The binder, an antibody Fv, covered a patch of human proteasome assembly chaperone 3 where an acidic loop runs into a helix with exposed hydrophobic side chains, flanked by a strand and a second helix.

Target sequence: MEDTPLVISKQKTEVVCGVPTQVVCTAFSSHILVVVTQFGKMGTLVSLEPSSVASDVSKPVLTTKVLLGQDEPLIHVFAKNLVAFVSQEAGNRAVLLAVAVKDKSMEGLKALREVIRVCQVW

Starting design: VH: QVQLVQSGAEVKKPGSSVKVSCKASGYTFTKYYMNWVRQAPGQGLEYLGIISNSQNSPNYNEKFKGRVTITADKSTSTAYMELSSLRSEDTAVYYCARTPYDGDYYYFLIDVWGQGTMVTVSS VL: DVVMTQSPLSLPVTLGQPASISCRSSQSLDDDFFEYVFYWFQQRPGQSPRRLIYQVSNLDSGVPDRFSGSGSGTDFTLKISRVEAEDVGVYYCMQDLMLQFTFGQGTKLEIK

Folding the sequences together gives this model.
């Protein structure tokens, strides 16, 4: 019988660019789950996995896939910019992101990254 | 053979609109994104936007403030770019260019370009 | 809007000599850990542009190793260790933060 790993979770609610925003981060053995939600919406579920981690690549490339929700170009770019640091700091663990954010500006992105950092579980 | 064939050159007056087509062949249209880029004579490159061909879901360069409309017609494997309220500075060669959809989202990993469509805006 | 400024705009180089092209962005491209949304493109005379380098320093497939990229923050550099005749063309830097792509003005590399 294998042991069930401990699940560590943190959450924070902040006003981000005028919008009440809830962030939840949960650490699993193989993944970091990040939830960023506004107005109680589930949003889009995106998987981010490191790829091209071979020794001759100076920076790993993250591969993004939309698991649930509308697959549009901006969601891939937003997801990568929002949580790439999580994967990097967590030893290149995969990230599962549930995101429901309307304002995908760089200002909003930077503010959301700070809230995610408050919720660090890696 | 993979091809992107664009509609022919156009001459337009300021304030009018232009719609450039980009017909894809030789591959599965819905497995790729389509980019639109322009190049004014003697100038550098300028990005207009990208579309998910499968979902007909565009994203635009904010600089164009609702002047650009990008669409995709799956039934004809054709992408369209429409630019409205034309100005003389919109005179350029307009290119379509595809990017693979399948999990690597570097949107300028472009492997095939259209031949270009010259749009001239003059009064 | 992120402005990309290249220098020089014209670069005459003797065959076999090194070449260096600089690109400066109007705002930092490496804020926090997801950084380096920065590319180099080459446009040979009469051809469509092609990507040379992605994520600042990674050479694209089929690009000779005499090309290299470096930089961080606002300052980026493309180097050619030994210019060959086939390297003639216009070189563009580009950033793609949040799909708001902007290109530099281009640097015309010529053999002198």
């Amino acid at each position: 019988m294998e042991d069930t790993p401990l699940v560590i979770s943190k959450q924070k609610t902040e006003v981000v660019c005028g919008v009440p925003t809830q962030v939840v981060c949960t650490a699993f053995s193989s993944h970091i789950l990040v939830v960023v939600t506004q107005f109680g919406k589930m949003g889009t579920l995106v998987s981010l996995e490191p790829s091209s981690v071979a020794s001759d690549v100076s920076k790993p490339v993250l591969t993004t896939k939309v698991l649930l929700g509308q697959d549009e170009p901006l969601i891939h770019v937003f997801a990568k910019n929002l949580v790439a640091f999580v994967s990097q700091e967590a030893g290149n663990r995969a990230v599962l992101l549930a995101v429901a954010v309307k304002d995908k500006s760089m200002e909003g992105l930077k503010a959301l990254r700070e809230v995610i950092r408050v919720c660090q579980v890696w | 053979q993979v091809q992107l064939v664009q509609s022919g050159a156009e001459v337009k007056k300021p304030g009018s609109s232009v719609k450039v087509s980009c017909k894809a062949s030789g591959y599965t249209f819905t497995k790729y994104y389509m980019n639109w880029v322009r190049q004014a004579p003697g100038q550098g490159l300028e990005y207009l936007g990208i579309i998910s061909n499968s979902q007909n879901s565009p994203n635009y360069n904010e600089k164009f403030k609702g002047r650009v409309t990008i669409t995709a017609d799956k039934s004809t494997s054709t992408a369209y770019m429409e630019l409205s309220s034309l100005r003389s500075e919109d005179t350029a060669v307009y290119y379509c260019a595809r990017t693979p959809y399948d999990g690597d989202y570097y949107y300028f990993l472009i492997d095939v370009w259209g031949q270009g469509t010259m749009v001239t805006v003059s009064s | 809007d992120v402005v990309m400024t290249q220098s020089p705009l014209s670069l005459p180089v003797t065959l076999g000599q090194p070449a260096s092209i600089s690109c400066r962005s109007s705002q930092s491209l490496d804020d926090d850990f997801f950084e380096y949304v920065f590319y180099w493109f080459q446009q040979r005379p009469g051809q469509s542009p092609r990507r040379l380098i992605y994520q600042v320093s990674n050479l694209d497939s089929g690009v000779p190793d005499r090309f290299s990229g470096s930089g961080s923050g606002t300052d980026f550099t493309l180097k050619i260790s030994r210019v060959e005749a086939e390297d003639v063309g216009v070189y563009y830097c580009m950033q793609d933060l949040m799909l708001q792509f902007t290109f530099g003005q281009g640097t015309k590399l010529e053999i002198k």

Binder residues carry the prefix H: (heavy chain) or L: (light chain), and target residues have none. Numbering is sequential along each chain. All structures and outcomes were computed, and none was tested experimentally. Each round modified the baseline, the best design up to that point.

## Round 1

Replacing H:Tyr106 with Trp left the ranking about the same. Tyrosine had touched Val61, while the larger ring in this CDR-H3 position also reached Ser55 and Asp56, and its backbone hydrogen-bonded to Leu62. Loss of the bond from H:Ser57 to Glu72 may have offset these gains. The starting design remained the baseline.

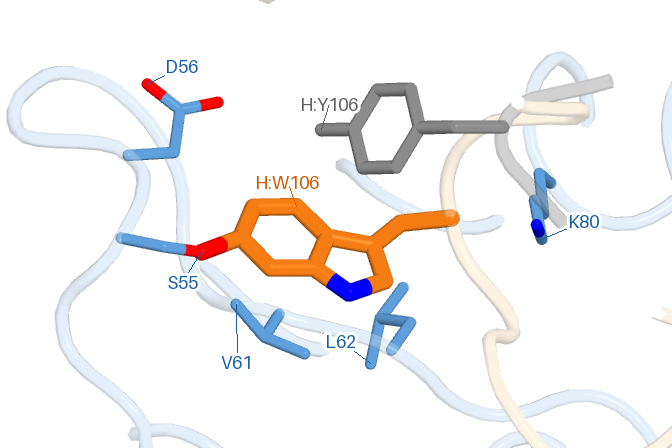
H:Tyr106 (gray, overlaid on the new pose) to Trp (orange), with target Ser55, Asp56, Val61 and Leu62 in blue. Throughout, dashed lines are the polar contacts of just the one model drawn; the description keeps to bonds found in a majority of the models.

## Round 2

L:Phe33 to Leu, in CDR-L1, made little difference to predicted affinity and was not kept. Phenylalanine had rested against Phe85, whereas leucine could not be placed reliably, suggesting that the aromatic contact contributed little.

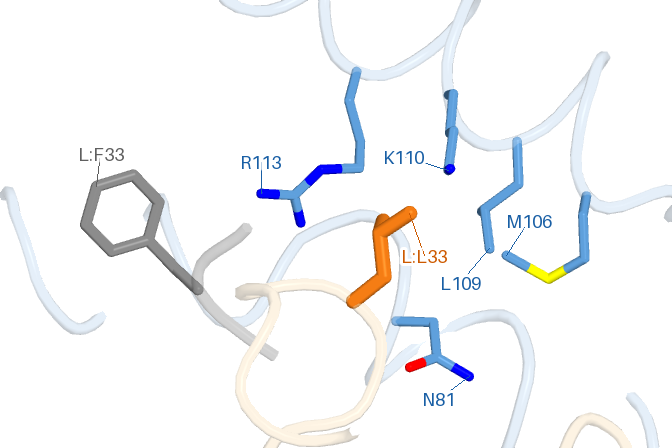
L:Phe33 to Leu, overlaid near Asn81, Met106 and Arg113.

## Round 3

With L:Asp31 to Trp, the design ranked level with the baseline. The CDR-L1 aspartate had lacked a consistent partner, and tryptophan lay against Met106, Leu109, Lys110 and Arg113. However, the binder shifted and L:Met98 left Asn81. The added contacts brought no net benefit, and aspartate stayed.

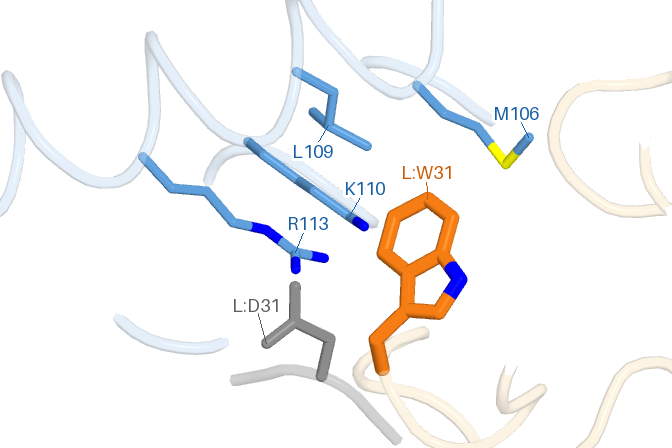
L:Asp31 to Trp, beside Met106, Leu109, Lys110 and Arg113.

## Round 4

H:Tyr106 to Asn, H:Tyr107 to Asp and L:Phe33 to Ile together left predicted affinity essentially unchanged. In a shifted pose, H:Asn106 gave up Val61, H:Asp107 gained a salt bridge to Lys80, and L:Ile33 exchanged Phe85 for Asn81 and Arg113. Gains and losses may have cancelled, and none of the replacements was retained.

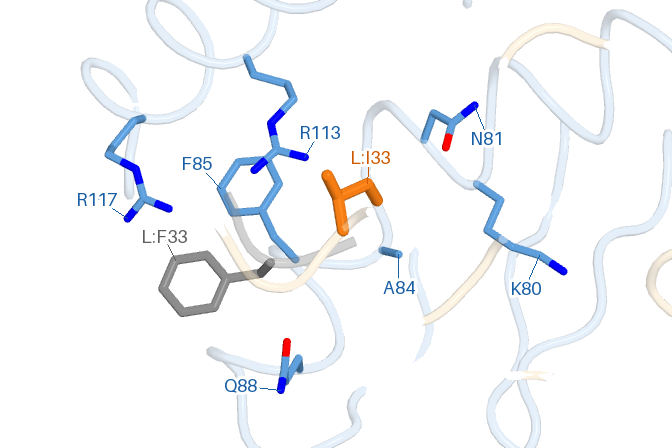
L:Phe33 to Ile, with Asn81, Phe85 and Arg113.

## Round 5

L:Phe34 to Glu ranked lower and was discarded. The CDR-L1 phenylalanine had only grazed Asn81 and Arg113, and the position of the glutamate was uncertain, so the contacts did not readily explain the decline.

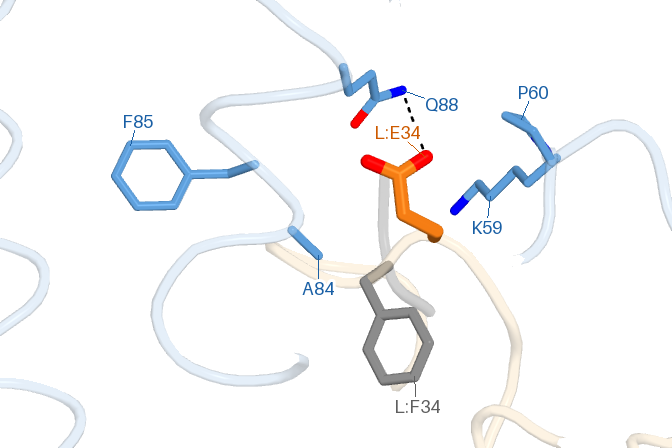
L:Phe34 to Glu, overlaid near Lys59, Ala84 and Phe85.

## Round 6

H:Tyr33 to Trp came out ahead in the prediction and became the baseline. In CDR-H1, tyrosine had met Pro73, and tryptophan covered both Pro73 and His76. Its broader ring probably fitted the start of the helix more fully. The pose also moved, and H:Ser57 switched its hydrogen bond from Glu72 to the Asp71 backbone.

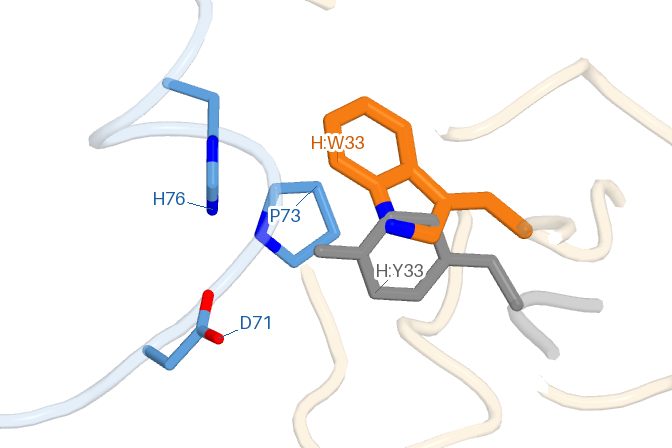
H:Tyr33 to Trp, with Asp71, Pro73 and His76.

## Round 7

After H:Gln55 to Lys, predicted affinity increased, and the replacement was carried forward. Both side chains lay against Asp71, but lysine brought a positive charge to CDR-H2 that plausibly complemented the acidic loop. Nearby, H:Asn59 gained hydrogen bonds to Glu72 and the Leu74 backbone.

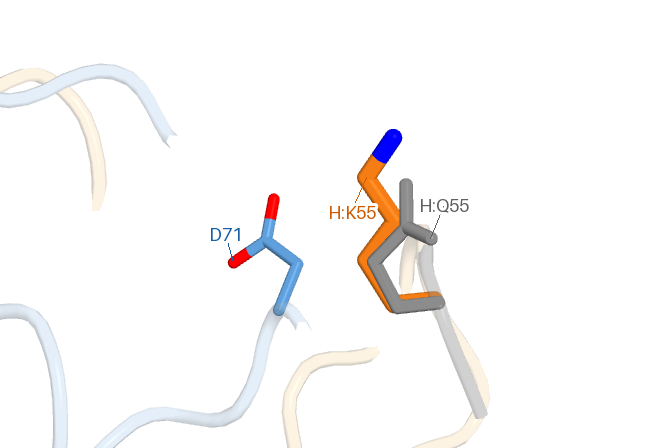
H:Gln55 to Lys, next to Asp71.

## Round 8

H:Ser57 to Glu came out behind in the prediction and was dropped. Serine had touched Glu72 and hydrogen-bonded to the Asp71 backbone. Glutamate bonded to Gln70 instead and lay against Asp71 and Glu72, where its negative charge was probably unfavorable.

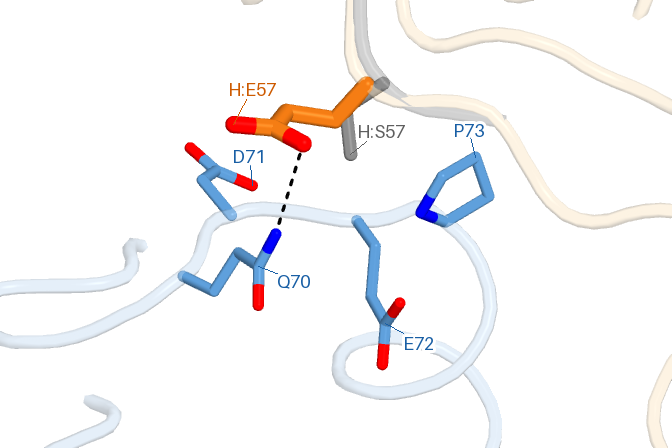
H:Ser57 to Glu, with Gln70, Asp71 and Glu72.

## Round 9

Combining H:Ser57 to Glu with H:Gly103 to Pro and H:Phe108 to Tyr produced no clear change in rank, so the baseline stood. Glutamate again lacked serine's bond to Asp71. In CDR-H3, proline kept the backbone bond to Lys80 and added contacts with Thr63 and Thr64. Tyrosine touched Val77 and hydrogen-bonded to Lys80, where phenylalanine had made no lasting contact. Either or both may have compensated for the glutamate.

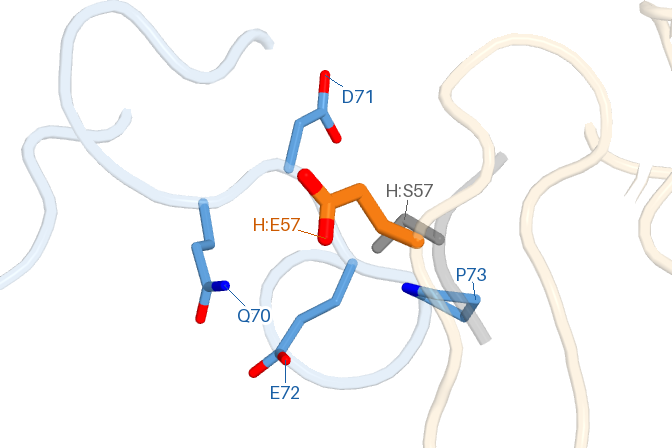
H:Ser57 to Glu in the combined variant, with Gln70, Asp71 and Glu72.

## Round 10

H:Asp104 to Tyr ranked alongside the baseline and was not adopted. This CDR-H3 residue moved from Val61 to Val53. H:Tyr101 gained hydrogen bonds to Thr64 and Lys80, but L:Met98 lost Val77, Met106 and Leu109, an apparently even trade.

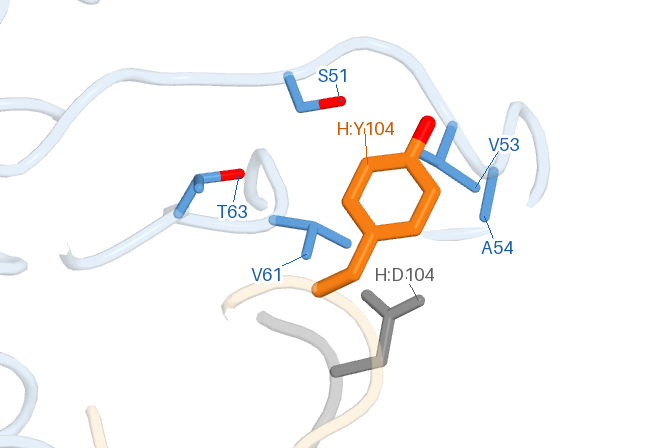
H:Asp104 to Tyr, with Val53 and Val61.

## Round 11

Changing H:Asn59 to Tyr decreased predicted affinity, so asparagine stayed. The ring rested on Pro73 and Leu74 but did not reproduce the amide's hydrogen bonds to Glu72 and the Leu74 backbone. This CDR-H2 site appeared to favor a compact polar group over added bulk.

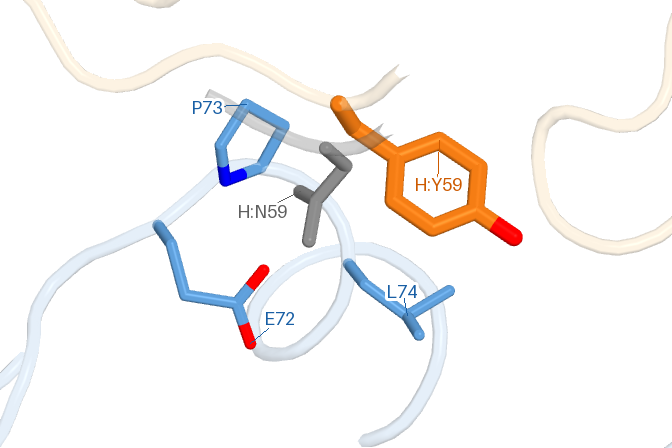
H:Asn59 to Tyr, beside Glu72, Pro73 and Leu74.

## Round 12

L:Leu99 to Thr ranked far lower and was rejected. From CDR-L3, leucine had spanned Pro73, Leu74 and Val77, and the shorter, more polar threonine no longer reached Leu74. The binder shifted, separating H:Trp33 from His76 and L:Met98 from Met106. Leucine therefore seemed to anchor the Fv on this hydrophobic patch.

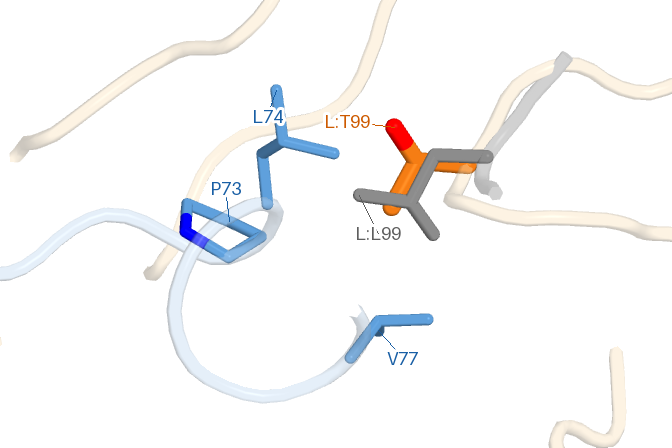
L:Leu99 to Thr, with Pro73, Leu74 and Val77.

## Round 13

H:Tyr101 to Lys, H:Phe108 to Tyr and L:Met98 to Leu jointly ranked higher and formed the new baseline. H:Lys101 gave up the contact with His76 and found no regular partner. H:Tyr108, unlike phenylalanine, lay against Val77 and Lys80 and hydrogen-bonded to the latter, presumably through its hydroxyl. L:Leu98 preserved methionine's contacts with Val77, Phe78, Asn81, Met106 and Leu109. None was tested alone, so the gain could be assigned only to the set.

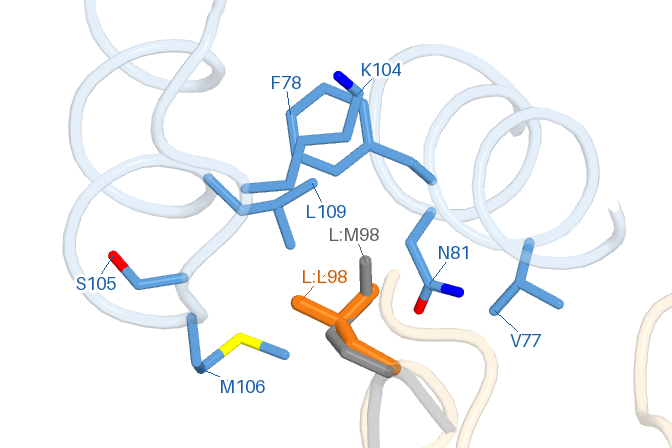
L:Met98 to Leu, among Val77, Phe78, Asn81, Met106 and Leu109.

## Round 14

With H:Trp33 to Val, H:Tyr106 to Asp and L:Glu35 to Asp, predicted affinity decreased sharply, and the baseline was kept. Valine lost tryptophan's hold on Pro73, His76 and Val77, and H:Asp106 lost tyrosine's contacts with Lys59, Leu62, Lys80 and Ala84. L:Asp35, at a previously unengaged position, sat near the like-charged Asp56. The pose changed and H:Tyr108 disengaged. Lost aromatic surface and charge repulsion could both have contributed.

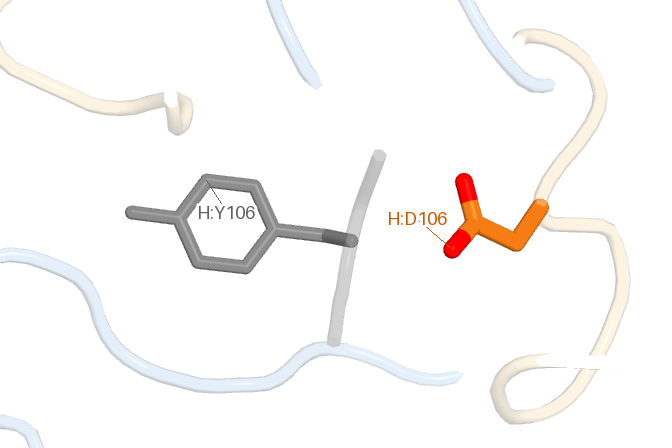
H:Tyr106 to Asp in overlay, with no target residue close enough to show.

## Round 15

L:Asp32 to Glu had no appreciable effect on the ranking and was not kept. Aspartate had only brushed Lys59, and glutamate lay near the similarly charged Glu114. Neither appeared to contribute much, while heavy-chain contacts were both gained and lost.

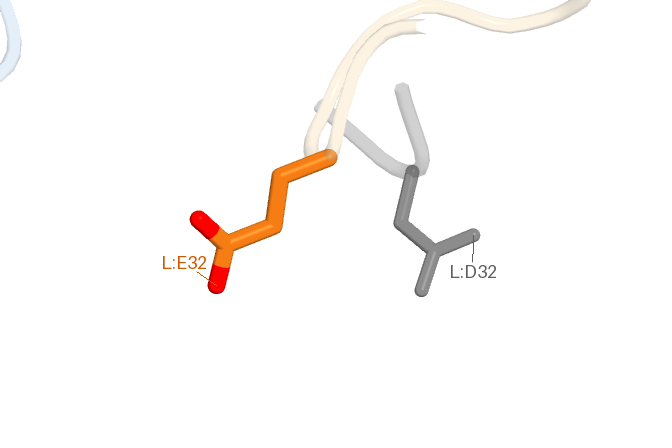
L:Asp32 to Glu, with no target residue within drawing range.

## Final design

The best design overall came from round 13: VH: QVQLVQSGAEVKKPGSSVKVSCKASGYTFTKYWMNWVRQAPGQGLEYLGIISNSKNSPNYNEKFKGRVTITADKSTSTAYMELSSLRSEDTAVYYCARTPKDGDYYYYLIDVWGQGTMVTVSS VL: DVVMTQSPLSLPVTLGQPASISCRSSQSLDDDFFEYVFYWFQQRPGQSPRRLIYQVSNLDSGVPDRFSGSGSGTDFTLKISRVEAEDVGVYYCMQDLLLQFTFGQGTKLEIK

It carried H:Trp33, H:Lys55, H:Lys101, H:Tyr108 and L:Leu98 and ranked far higher than the start, with moderate confidence in its predicted interface.

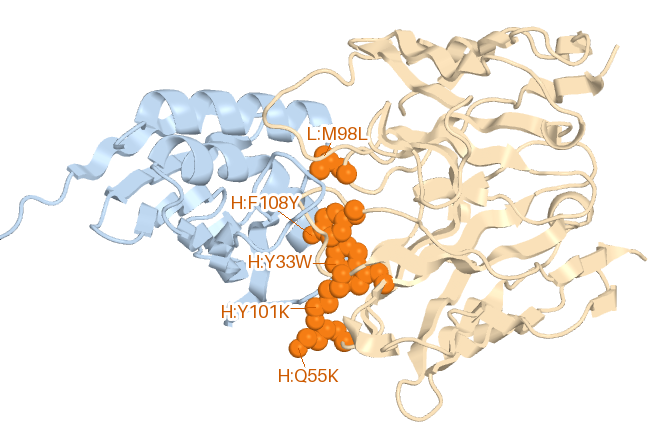
The final complex, with the target pale blue, the binder pale orange and the replaced side chains as orange spheres.

## What the predictions favored

On the helix, the predictions favored substantial hydrophobic side chains: a broad aromatic at H:33 over Pro73, His76 and Val77, leucine at L:99 against Leu74 and its neighbors, and a nonpolar residue at L:98 reaching Phe78, Met106 and Leu109. Tyrosine at H:108 linked Val77 and Lys80, although its support came only from combined replacements.

At the acidic loop, they favored positive charge and compact hydrogen-bonding groups: H:Lys55, which formed a salt bridge with Asp71 in the final model, together with H:Ser57 and H:Asn59.

The predictions argued against threonine at L:99, tyrosine at H:59, glutamate introduced alone at H:57 or L:34, and the combination that removed the rings at H:33 and H:106. Extra aromatic bulk at L:31, H:104 or H:106 offered no predicted advantage, even where it added contacts.